# Side chains at the interface of a thioredoxin minibinder

A tryptophan juts from the surface of Arabidopsis thaliana chloroplastic thioredoxin M4, just ahead of its active-site cysteines. The target here is that protein's thioredoxin domain, and the binder is a helical miniprotein of 70 residues. Every structure and outcome below comes from computation, and none has been checked by experiment.

Target sequence: AAAVEVPNLSDSEWQTKVLESDVPVLVEFWAPWCGPCRMIHPIVDQLAKDFAGKFKFYKINTDESPNTANRYGIRSVPTVIIFKGGEKKDSIIGAVPRETLEKTIERFLV

Starting binder sequence: NLVEIINKILEILDKIDAKLEKAEEYYYLRALSDKYSEEDRKEYFKMYEKLTEIRYNIDKIKRKLRKLKQ

Predicted structure:
Amino acid sequence: AAAVEVPNLSDSEWQTKVLESDVPVLVEFWAPWCGPCRMIHPIVDQLAKDFAGKFKFYKINTDESPNTANRYGIRSVPTVIIFKGGEKKDSIIGAVPRETLEKTIERFLV
Amino acid sequence: NLVEIINKILEILDKIDAKLEKAEEYYYLRALSDKYSEEDRKEYFKMYEKLTEIRYNIDKIKRKLRKLKQ
Repeated sequence: AAAVEVPNLSDSEWQTKVLESDVPVLVEFWAPWCGPCRMIHPIVDQLAKDFAGKFKFYKINTDESPNTANRYGIRSVPTVIIFKGGEKKDSIIGAVPRETLEKTIERFLV
Repeated sequence: NLVEIINKILEILDKIDAKLEKAEEYYYLRALSDKYSEEDRKEYFKMYEKLTEIRYNIDKIKRKLRKLKQ
């Protein structure tokens, strides 16, 4: 059976899935040409399992969804942004270790 | 003609991006390796981040050039 994979969003899904979420959301901005993005995808999938019910996790392809990428001023991939209550709370640039992502998630669990 | 010029530019950008990708991987893998001090790993990560940003900009240029052909 396939492991749970984080869903990929389009521009049209952004409002309802991210901004209107009733729990905090982590969004990974990525692109197909980005090697480090592919290396952190399984880490993000694993975190989505570990924090299920407490946090929502999505990814969004900047080549396919340029409006959202432009809205948040994305300058490189991967870039991870944390949303809570419809507001951007923090961002992490680059393919960081799991511990860095986990500690950031924990800051916004309340 | 314009289409031929754009295609040649896109080929050059692909070659530049391929070299940048190799450099990006070089610094990224070192940033993760415990063979190096934490100070060195932080510096390698900064180099990786700069290279990734350049590659992001190249991708945007390539997309704009493809639109000019349409």

The site includes target W33, the nearby helix residue P36, and loops around V77 and A95. The binder faces it mainly with its second helix. Each trial makes one substitution in the template, meaning the best design so far, and is judged against that template.

## Trial 1: D59→H

Binder D59, in helix 2, touches and hydrogen-bonds to target W33 while lying near target D63. What does histidine do here?

Result: The modelled interface improves, and H59 enters the template. Histidine still touches W33, although the hydrogen bond goes, as does a contact between binder T52 and target V77. The likely benefit is relief of repulsion between the two aspartates.

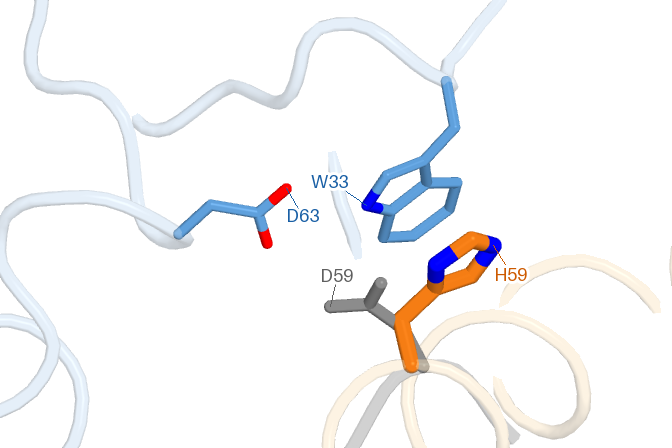
D59→H beside target W33 and D63, with the old side chain in gray, the new one in orange and target residues in blue. Dashes in these pictures mark polar contacts in a single prediction; the discussion ignores those that don't recur across predictions.

## Trial 2: E49→L

Binder E49, in helix 2, only grazes I93 on a target strand. How does leucine compare?

Result: Predicted affinity is higher, so L49 is kept. Leucine rests against I93, and binder T52 gains a hydrogen bond to the backbone of target V77. A nonpolar side chain probably suits the isoleucine better than a carboxylate, which prefers water.

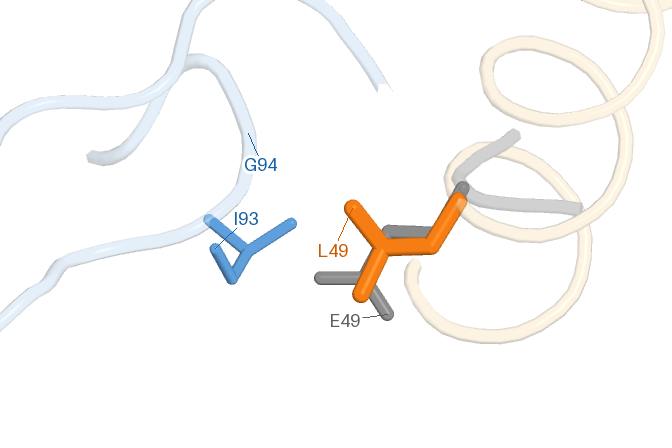
E49→L with target I93 and G94.

## Trial 3: Y56→I

Binder Y56, in helix 2, nestles among target W33, T62, I74, R75, S76 and V77. What happens with isoleucine?

Result: The modelled interaction gets weaker, and the template retains Y56. Isoleucine reaches W33, R75 and S76 but loses the others, while binder T52 trades its hydrogen bond to V77 for simple contact. The shorter, branched side chain seems unable to span the surface that the ring covers.

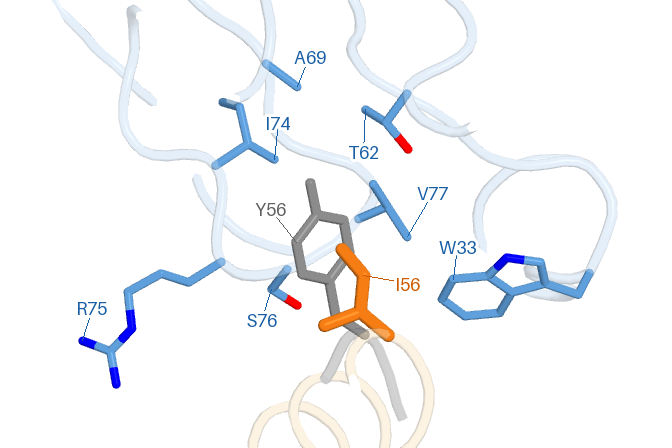
Y56→I among target W33, T62, A69 and I74 through V77.

## Trial 4: Y48→I

Binder Y48, in helix 2, lies against target P36 and G94 and hydrogen-bonds to the backbone of A95. How does isoleucine fare here?

Result: The modelled interface deteriorates sharply, so Y48 stays. I48 makes no lasting contact with the target. Binder E24 also loses P36, and binder T52 touches target V77 without its hydrogen bond. Tyrosine's reach and hydroxyl probably anchor this part of the binder.

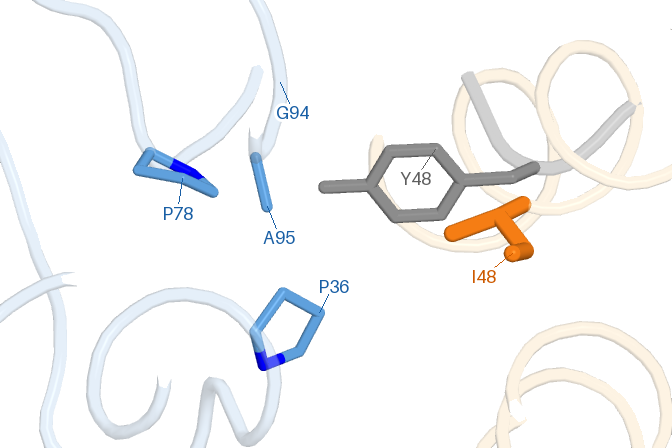
Y48→I near target P36, P78, G94 and A95.

## Trial 5: T52→A

Binder T52, in helix 2, hydrogen-bonds to the backbone of target V77. What follows from trimming it to alanine?

Result: The substitution is predicted to stabilize the complex, and A52 joins the template. Alanine only brushes target S76 and V77, but binder H59 gains a hydrogen bond to target W33. A small, helix-favoring residue may let the helix settle better against the target, outweighing the lost bond.

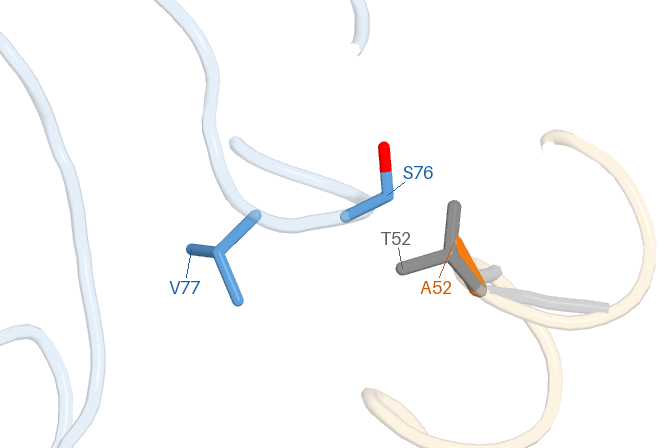
T52→A opposite target S76 and V77.

## Trial 6: R55→H

Binder R55, in helix 2, lies along target W33 and hydrogen-bonds to its backbone. What is the effect of histidine?

Result: Predicted affinity is lower, and R55 remains. Histidine touches W33 without the backbone bond, and binder E24 loses contact with target P36. Arginine's length is probably what brings a hydrogen-bond donor within reach of that backbone.

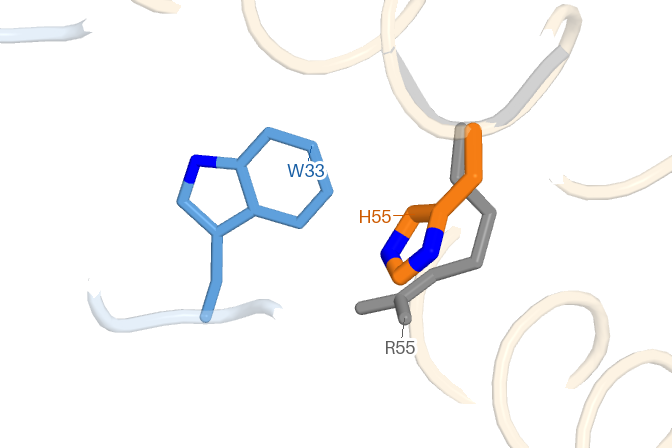
R55→H next to target W33.

## Trial 7: E24→M

Binder E24, in helix 1, leans on target P36. How does the interface respond to methionine?

Result: This change is expected to reduce affinity and is not kept. Methionine scarcely meets P36. Binder Y28 also loses that proline, though it gains a hydrogen bond to the backbone of target A95. Poorer coverage of P36 may explain the loss, despite the more hydrophobic side chain.

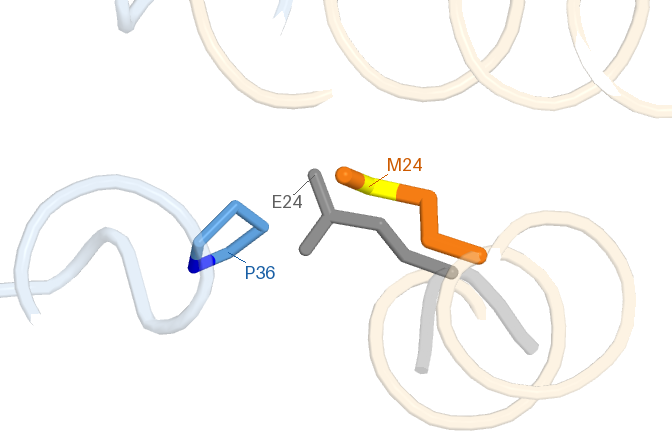
E24→M beside target P36.

## Trial 8: R63→N

Binder R63, in helix 2, touches target D63 and forms a salt bridge with it. What does neutral asparagine do?

Result: Predicted affinity is about the same, and the template keeps R63. Asparagine hydrogen-bonds to target D63. One polar interaction may substitute for another here, especially if water screens the charges.

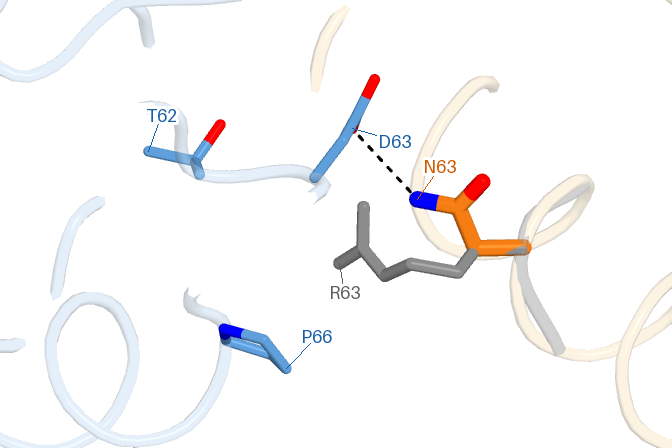
Binder R63→N with target T62, D63 and P66.

## Trial 9: D40→E

Binder D40, in helix 2, has no persistent contact with the target. What comes of lengthening it to glutamate?

Result: The modelled interface is essentially unchanged, so D40 stays. Glutamate finds no partner on the target either, as might be expected for a change that preserves charge away from the site.

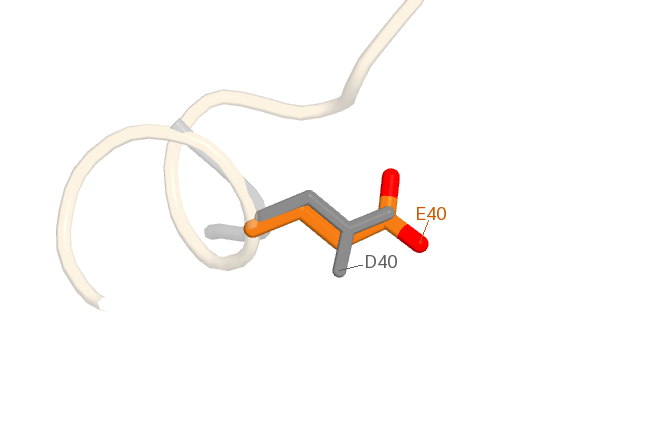
D40→E, with no target residue close enough to be drawn.

## Trial 10: E53→T

Binder E53, in helix 2, rests against target R75 and forms a salt bridge with it. How does threonine compare?

Result: The modelled interaction is about as strong as before, and E53 remains. Threonine only skims target R75 and S76. The salt bridge disappears, along with the hydrogen bond from binder H59 to target W33. The contacts do not explain why these losses cost so little.

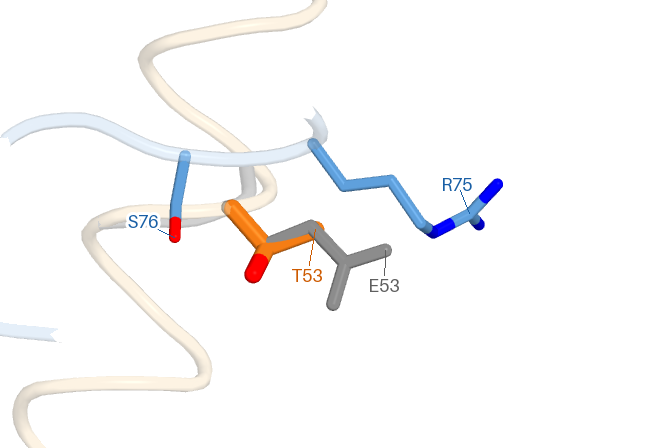
E53→T near target R75 and S76.

## Trial 11: Y48→L

Binder Y48 still contacts target P36 and G94 and bonds to the A95 backbone. What happens with leucine?

Result: Leucine is predicted to destabilize the complex, and the template retains Y48. Only a faint contact with P36 survives at this position. Like isoleucine, leucine lacks both the ring and the hydroxyl, so these trials suggest that hydrophobicity alone is insufficient without showing which feature matters more.

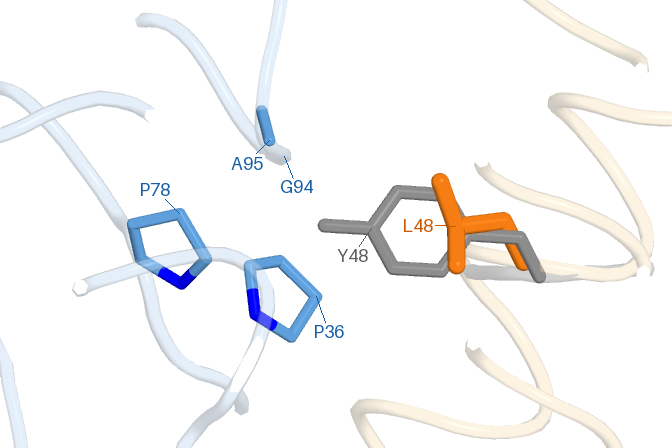
Y48→L with target P36, P78, G94 and A95.

## Trial 12: Y56→E

The ring of binder Y56 touches target W33, T62 and the loop from I74 to V77. What does glutamate do in its place?

Result: Predicted affinity is far lower, so Y56 stays. Glutamate contacts W33, R75 and S76, as isoleucine does, and forms no salt bridge with R75. It probably adds the cost of partly burying a charge to the loss of the ring's packing.

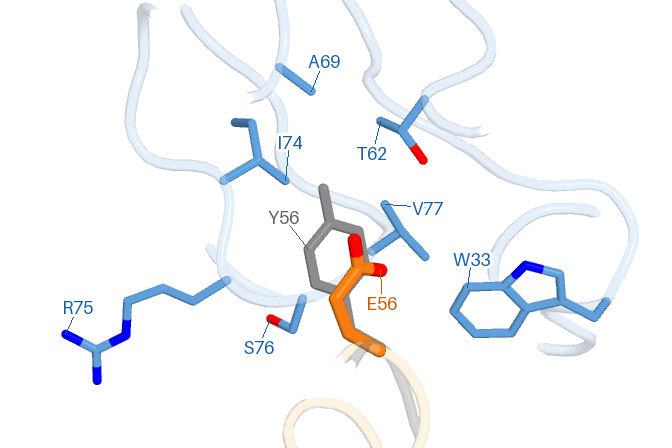
Y56→E amid target W33, T62, A69 and I74 through V77.

## Trial 13: L49→V

Binder L49 sits against target I93. What is the effect of the smaller valine?

Result: Little changes in predicted affinity, and L49 remains. Valine meets I93 only lightly. Binder F45 gains contact with target V96, while binder E53 loses its packing against target R75. These shifts may offset each other, or being nonpolar may matter more than size at position 49.

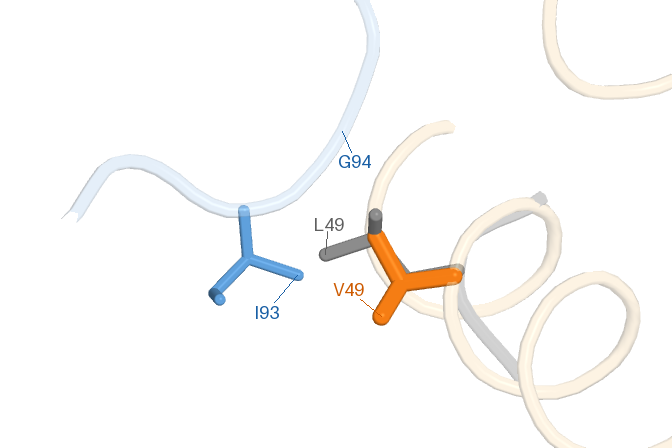
L49→V beside target I93 and G94.

## Trial 14: Y56→W

Binder Y56 spans the space between target W33, T62 and residues I74 to V77. How does tryptophan fare there?

Result: The modelled interaction holds roughly steady, and the template keeps Y56. Tryptophan preserves all those contacts and adds a hydrogen bond to the I74 backbone, with no clear benefit. Taken with isoleucine and glutamate, this suggests that a broad aromatic face is the important feature.

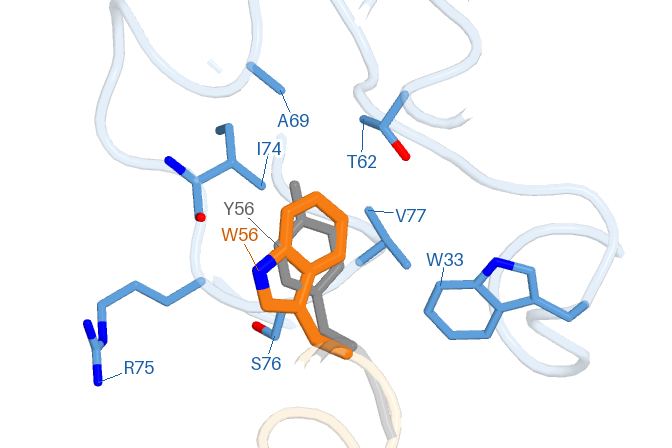
Y56→W surrounded by target W33, T62, A69 and I74 through V77.

## Trial 15: H59→N

In the template, binder H59 both touches and hydrogen-bonds to target W33. What follows from asparagine?

Result: Affinity is expected to stay about level, and H59 remains. Asparagine keeps the contact but not the bond. Because it resembles aspartate without the charge, this supports the inference that trial 1 mainly relieves repulsion from target D63.

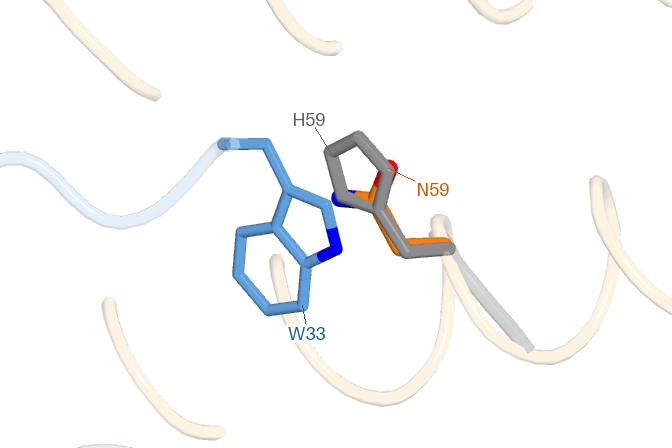
H59→N next to target W33.

## Trial 16: A52→L

Binder A52 makes only slight contact with target S76 and V77. What does the larger leucine do?

Result: The modelled interaction gets much weaker, so A52 stays. Leucine grazes target P36, S76, V77, P78 and G94 without fitting snugly against any. Binder Y28 loses P36, and binder H59 loses its hydrogen bond to target W33. The bulk probably wedges the partners apart, consistent with alanine's advantage over threonine.

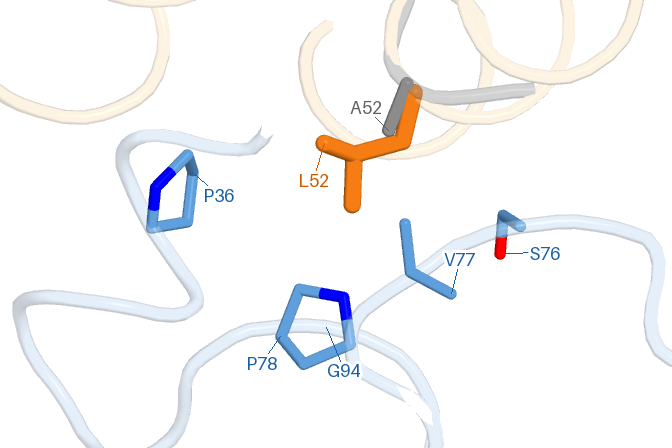
A52→L facing target P36, S76, V77, P78 and G94.

## Trial 17: K60→S

Binder K60, in helix 2, just reaches N70 on a target helix. How does serine compare?

Result: The predicted stability of the complex hardly moves, and the template keeps K60. Serine has no sustained contact with the target, which suggests that lysine's glancing touch contributes little.

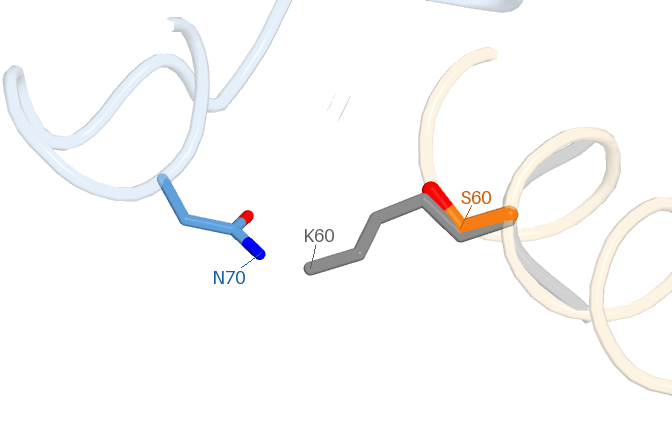
K60→S near target N70.

## The best design and what the target favors

The best design carries D59→H, E49→L and T52→A. Its interface is predicted with confidence, and its modelled interaction is much stronger than that of the starting design.

Final binder sequence: NLVEIINKILEILDKIDAKLEKAEEYYYLRALSDKYSEEDRKEYFKMYLKLAEIRYNIHKIKRKLRKLKQ

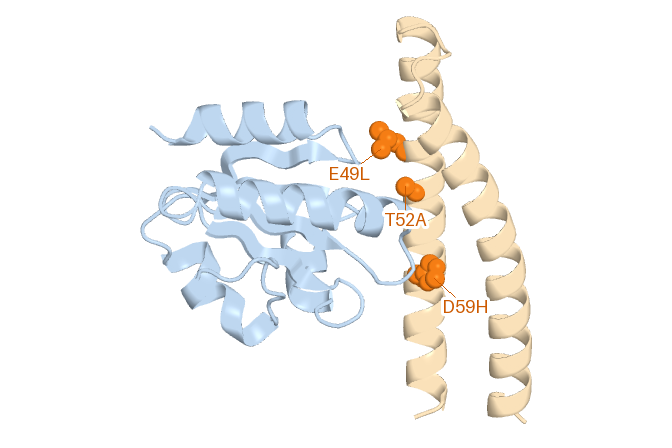
The whole final complex, with the target in pale blue, the binder in pale orange and the substituted side chains L49, A52 and H59 as orange spheres.

The predictions favor two aromatic anchors on binder helix 2. Tyrosine at 48 covers target P36 and G94 and bonds to the A95 backbone, while tyrosine or tryptophan at 56 fills the space between target W33 and the I74 to V77 loop. Between these anchors, position 52 does best with a small alanine.

Around that core, the models favor binder R55 for reaching the backbone of target W33, and binder E24 and Y28 against target P36. They prefer nonpolar leucine or valine at binder position 49, and histidine or asparagine at 59. The salt bridges from binder E53 and R63 can each give way to a neutral polar residue, and positions 40 and 60 tolerate the changes tried.

The predictions argue against aliphatic replacements for either anchor, bulk at binder position 52, histidine at 55, methionine at 24, and negative charge at 49, 56 or 59.